# Shaping a minibinder against an acylphosphatase

The target, an acylphosphatase from Methanomicrobiales: MQVSPDTSQNAGFSRNNATITLKIEISGHVQNIGFRACARKIAVHLGVTGEVMNLAGGAVLITARGEAFVLEKFISMLYGCPRAVIRGIATKEVDTGDFSDFMVRRGLFSK

The starting 70-residue minibinder: MLSEEEREEILAVLHFIKRNFGGFDEEIDRAAERAIRNGLSAKEFAIRIARRFFRDNPRAIEFLRRFFAV

Predicted starting complex, target first:
């Protein structure tokens, strides 16, 4: 019913405000440079909820919830984060994620 | 000349285009560098890209319009 991009453009002229949750895996030089704080700043600005964490192996994983178009803008703004070199971004829609804010996660994965 | 926030938004527009429409990497990269150097706003950059590469693509034009509305 809603218009949503399937890696191609599909502009919605009616309501395209469905809230979805994406897992976003970001590869490149993205750890230990302030990237997670930058992602949180962007998320707060856009009203995106979720979390961001470093993965073993050097990638960053974001779980982000918002309207589909807002999430696309969120992803695009990550490229502006200082010092980051993004080699690739993979996204997958998931069923779950009920977040009240956007948090940087640590401890369980950064040990 | 440009604030860091405006530079960041130009880069956001650049990558929004490349993720959703593809195929113009070097041309659009150079246009973004020129826009930053010449002090264009992100909106003016988007208008120039729409006119040059997406003149006959109403979906791309609407996507770019929505980018600034969110």
């Amino acid at each position: 019913m809603q218009v949503s991009p399937d890696t191609s453009q599909n502009a919605g002229f009616s309501r395209n405000n469905a809230t979805i949750t994406l897992k976003i895996e970001i590869s490149g030089h993205v750890q230990n440079i302030g990237f997670r704080a930058c992602a949180r700043k962007i998320a707060v600005h856009l009203g995106v909820t979720g979390e961001v964490m470093n993965l073993a192996g050097g990638a960053v994983l974001i779980t982000a919830r918002g309207e589909a178009f807002v999430l696309e803008k969120f992803i695009s703004m990550l490229y502006g984060c200082p010092r980051a070199v993004i080699r690739g971004i993979a996204t997958k829609e998931v069923d779950t994620g009920d977040f009240s804010d956007f948090m940087v996660r640590r401890g369980l994965f950064s040990k | 000349m440009l604030s860091e926030e405006e530079r960041e938004e130009i880069l956001a527009v650049l990558h929004f285009i490349k993720r959703n429409f593809g195929g113009f990497d070097e041309e659009i990269d150079r246009a973004a560098e020129r826009a930053i150097r010449n002090g264009l706003s992100a909106k003016e950059f988007a208008i120039r890209i729409a006119r040059r590469f997406f003149r006959d693509n109403p979906r791309a034009i609407e996507f770019l319009r929505r980018f600034f509305a969110v």

The site centres on a target helix running through Phe69, Glu72, Lys73, Met77 and Gly80, which the binder meets with its first and fourth helices. All structures and outcomes here are computed, and none is measured in a laboratory. Each step mutates the best design so far and is compared with it.

## The fourth helix and its partners

Problem 1: What does R66A do?

Solution: Predicted binding falls sharply. Binder Arg66 lies against target Phe69, and with alanine the model finds no reliable placement. The long side chain probably supplies support that a methyl group cannot.

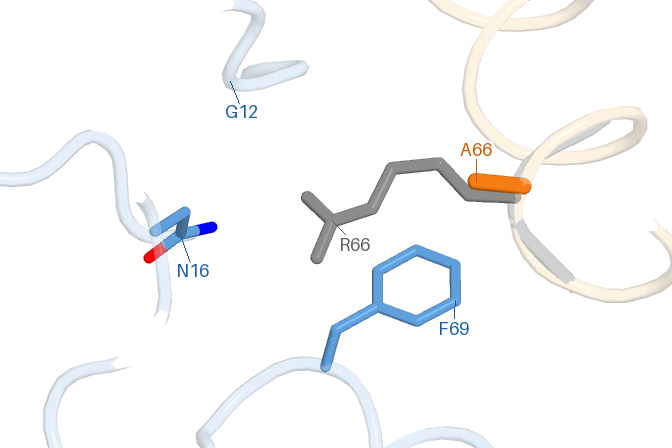
R66A laid onto the earlier pose near target Gly12, Asn16 and Phe69, with the old side chain gray, the new one orange and target residues blue. The close-ups each come from a single predicted structure, whose polar contacts are dashed; the text follows the consensus of the predictions, so the two can differ.

Problem 2: How does F63L fare?

Solution: It is a better predicted binder and is carried forward. Binder Phe63 touches target Pro5 and Phe69, while leucine keeps only Phe69. The pose shifts, and binder Phe16 leaves target Ser76. A smaller hydrophobe may seat more comfortably, though the contacts alone do not explain the gain.

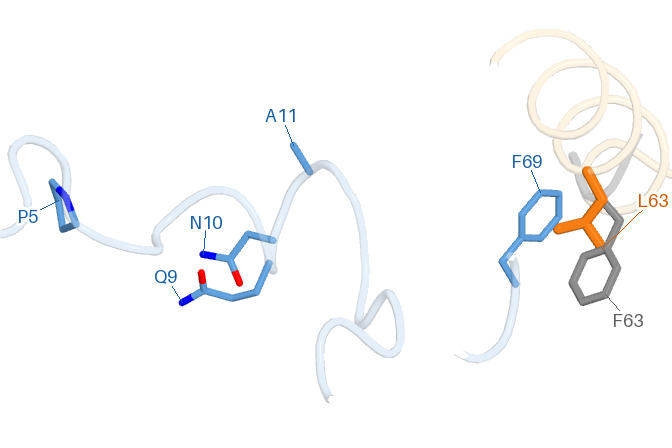
F63L with target Pro5 and Phe69.

Problem 3: What follows from E8T/R66L/F67Q?

Solution: Computed binding drops steeply, leaving no trustworthy pose. Before mutation, binder Glu8 grazes target Gly80 and Pro82, Arg66 rests on target Phe69, and Phe67 packs against target Lys73, with a backbone hydrogen bond to it. Losing arginine is suspect after step 1, but these mutations cannot be separated.

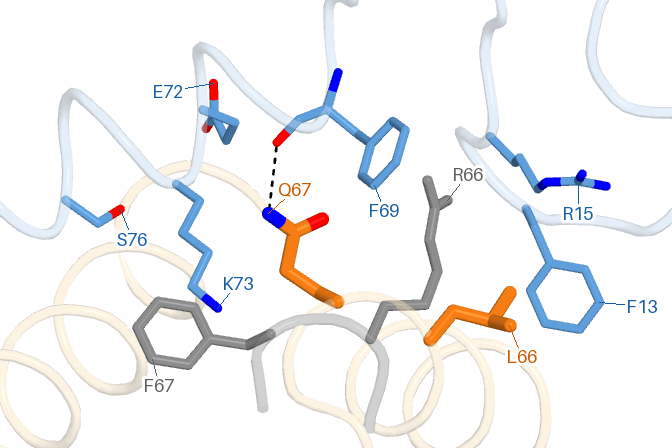
F67Q and R66L with target Phe69, Glu72, Lys73 and Ser76.

## Along the target helix

Problem 4: What about E8D/L11P/F67M?

Solution: This is a far poorer predicted binder, and its placement is uncertain. Binder Glu8 is shortened, Leu11 is replaced where it meets target Gly80, and the ring against target Lys73 goes. Proline tends to break helices, making it a plausible but unproven cause.

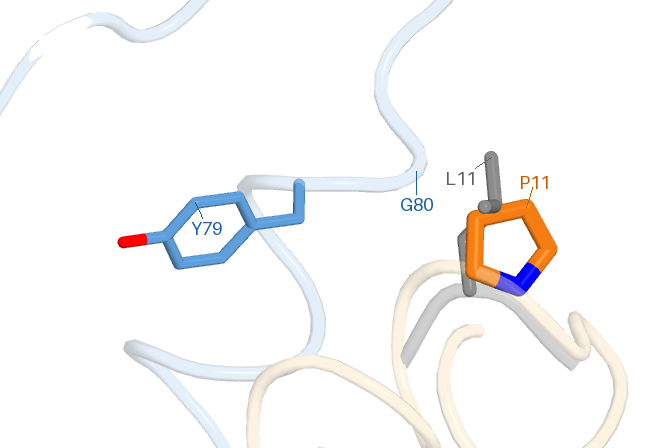
L11P laid onto the earlier pose beside target Tyr79 and Gly80.

Problem 5: How does A12Q affect binding?

Solution: It is predicted to weaken binding greatly. Binder Ala12, in the first helix, sits against target Met77. Glutamine touches both Met77 and Ser76, and binder Phe16 regains Ser76. Despite the added contacts, the larger polar side chain may crowd a tight spot.

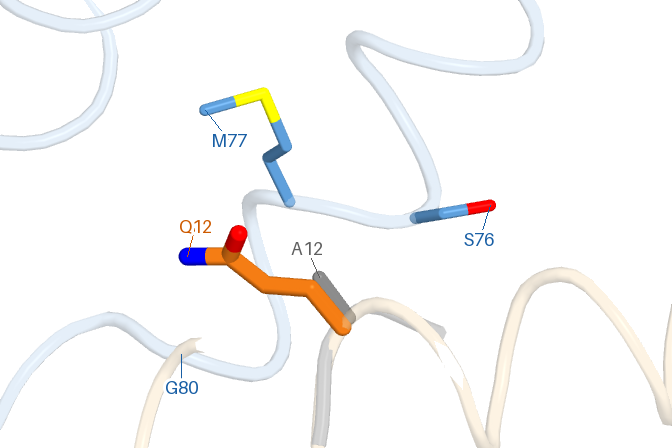
A12Q with target Ser76, Met77 and Gly80.

Problem 6: What comes of I49V/A60K/F67W?

Solution: Computed binding goes up, and all three mutations are kept. Binder position 49, in the third helix, has no lasting target contact either way, while Lys60 newly brushes target Asp6. Trp67 retains phenylalanine's contacts with target Lys73 and extends to Ser76 and Met77. Binder Arg66 gains a hydrogen bond to target Phe13's backbone. The broader ring may help, but this step does not isolate it.

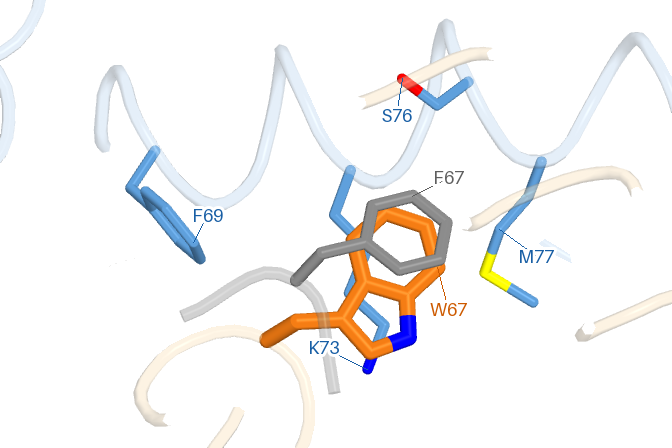
F67W with target Phe69, Lys73, Ser76 and Met77.

Problem 7: What does A12Q do in this background?

Solution: Predicted binding weakens. Like alanine, glutamine contacts target Met77, and binder Phe16 again picks up target Ser76. The loss is milder than before but also suggests limited room.

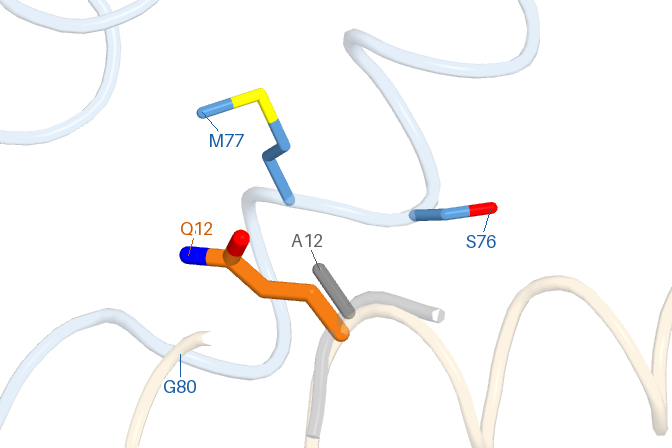
A12Q near target Ser76, Met77 and Gly80.

## Around target Glu72 and Phe69

Problem 8: What is the effect of R19Y?

Solution: Computed binding goes down a long way. Binder Arg19 forms a salt bridge with target Glu72 and leans on Ile75, whereas tyrosine only skims target Ser4 and Glu72. The pose moves, costing binder Asn20 its packing on Glu72 and Arg66 its hydrogen bond. The charge pair seems to anchor the first helix.

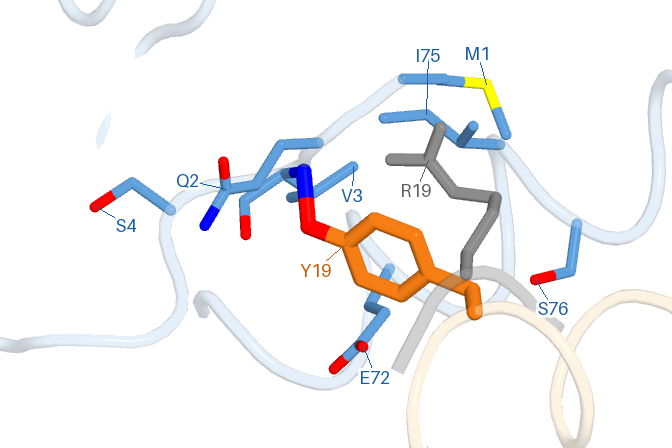
R19Y with target Ser4, Glu72 and Ile75.

Problem 9: How does N20D compare?

Solution: It makes a poorer predicted binder. Binder Asn20 hydrogen-bonds to target Glu72; aspartate still packs there but brings two negative charges together, probably causing repulsion. Binder Arg19 gains contact with target Tyr79, while Arg66 loses its hydrogen bond.

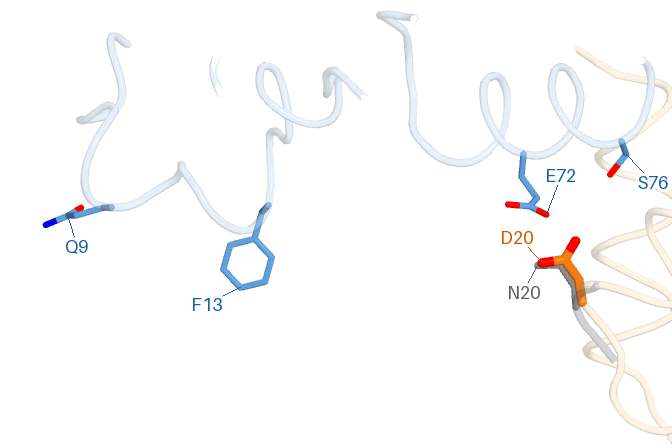
N20D with target Phe13, Glu72 and Ser76.

Problem 10: What happens with A12G/F16E/R59I?

Solution: Predicted binding plunges, and no dependable pose emerges. The mutations replace binder Ala12 against target Met77, Phe16 against target Phe69 and Glu72, and Arg59 against target Asn10. Swapping a ring for an acid beside Glu72 looks costly, though no mutation is tested alone here.

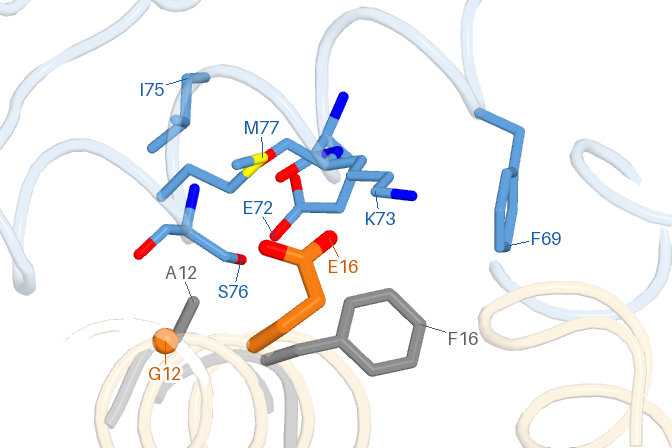
F16E and A12G laid onto the earlier pose near target Phe69, Glu72 and Met77.

Problem 11: What does R66V change?

Solution: The result is a much poorer predicted binder. Valine preserves the contact with target Phe69 but cannot make arginine's hydrogen bond to target Phe13. Since alanine fares badly even before that bond appears, arginine's length or charge probably matters too.

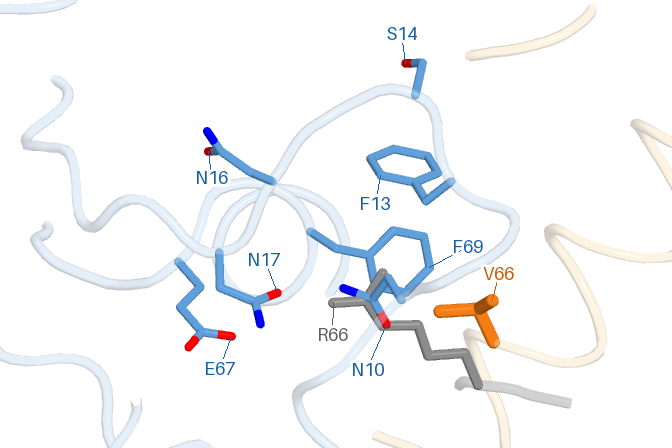
R66V with target Phe13, Asn17 and Phe69.

## From target Lys73 to Gly80

Problem 12: Where does E8L/H15Q/F16L lead?

Solution: It is predicted to weaken binding severely, with the pose left in doubt. Beforehand, binder Glu8 meets target Gly80, His15 meets target Tyr79, and Phe16 meets target Phe69 and Glu72. Losing both rings may spoil the fit, but each mutation's share is unknown.

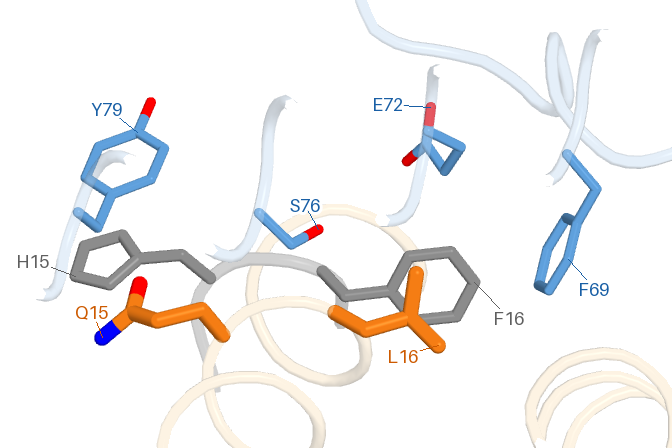
F16L and H15Q with target Phe69, Glu72 and Tyr79.

Problem 13: What does W67F do?

Solution: Computed binding goes down. Phenylalanine keeps the packing and backbone hydrogen bond with target Lys73 but falls short of Ser76 and Met77, although binder Leu11 regains target Gly80. This reversal isolates tryptophan's contribution, which likely comes from its wider ring.

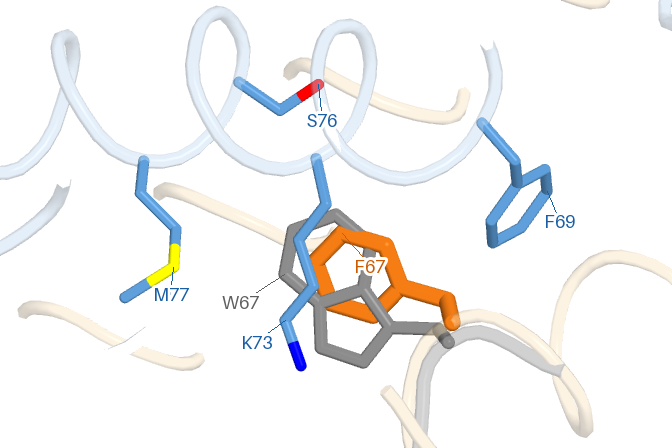
W67F with target Lys73, Ser76 and Met77.

Problem 14: How does H15E turn out?

Solution: Predicted binding is far weaker. Glutamate still touches target Tyr79, and binder Phe16 gains target Phe13, but binder Glu8 loses target Gly80 and Arg19 loses target Ile75. Histidine's ring may suit the tyrosine better than a carboxylate does.

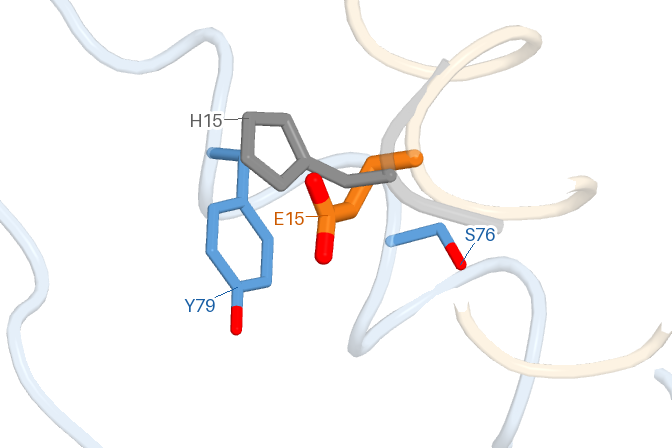
H15E with target Ser76 and Tyr79.

Problem 15: What is the result of A12G?

Solution: It is predicted to strengthen binding and is adopted. Alanine presses on target Met77, while glycine only grazes Ser76 and Met77. Binder Glu8 trades target Gly80 for a salt bridge with Lys41, Glu9 pairs with target Lys73 and contacts Met77, and Val70 leaves Lys73. Removing the methyl group may let the helix settle so these charges meet. Step 10's loss therefore probably involves F16E or R59I.

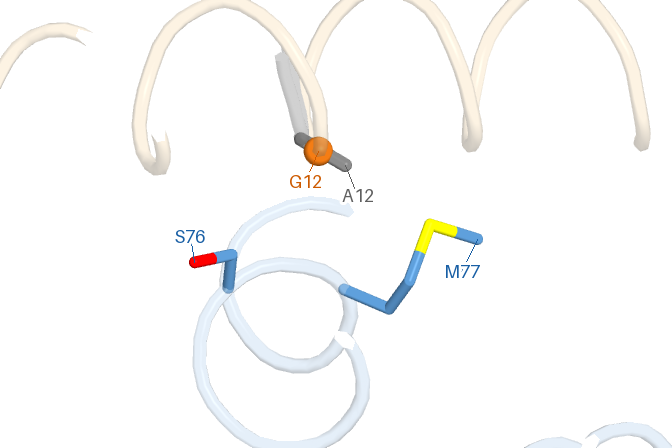
A12G with target Ser76 and Met77.

## The edge of the interface

Problem 16: What about E62F?

Solution: Computed binding stays about level, and the mutation is not kept. Neither side chain at this fourth-helix position holds a steady target contact, which probably explains the indifference.

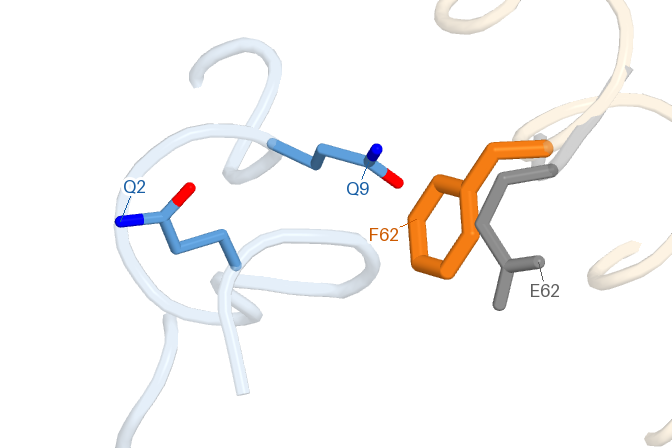
E62F with target Gln2 and Gln9.

## What the target wants

The best design overall carries A12G/I49V/A60K/F63L/F67W and is a far better predicted binder than the start, with a confidently modelled interface.

Its sequence: MLSEEEREEILGVLHFIKRNFGGFDEEIDRAAERAIRNGLSAKEFAIRVARRFFRDNPRKIELLRRWFAV

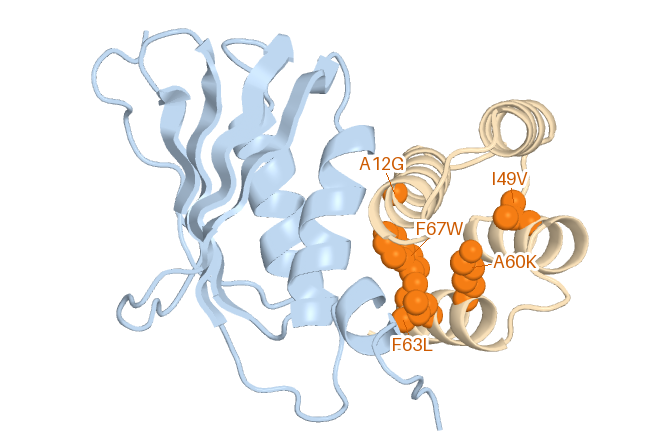
The final complex, with the target pale blue, the binder pale orange and the side chains that differ from the start as orange spheres.

On the binder's first helix, the predictions favor Arg19 and neutral Asn20 facing target Glu72, His15 against target Tyr79, and minimal bulk at position 12. Glycine there comes with salt bridges from binder Glu8 and Glu9 to target Lys41 and Lys73. Binder Leu11 and Phe16 supply hydrophobic packing, though neither is mutated alone.

On the fourth helix, they favor Trp67 across target Lys73, Ser76 and Met77, leucine over phenylalanine at 63, and Arg66 against target Phe69. In the final model, binder Leu63 touches target Phe13, and Arg66 hydrogen-bonds to target Asn17.

The changes they disfavor are glutamine at binder position 12, acids at 15 or 20, tyrosine at 19, and short hydrophobic side chains at 66.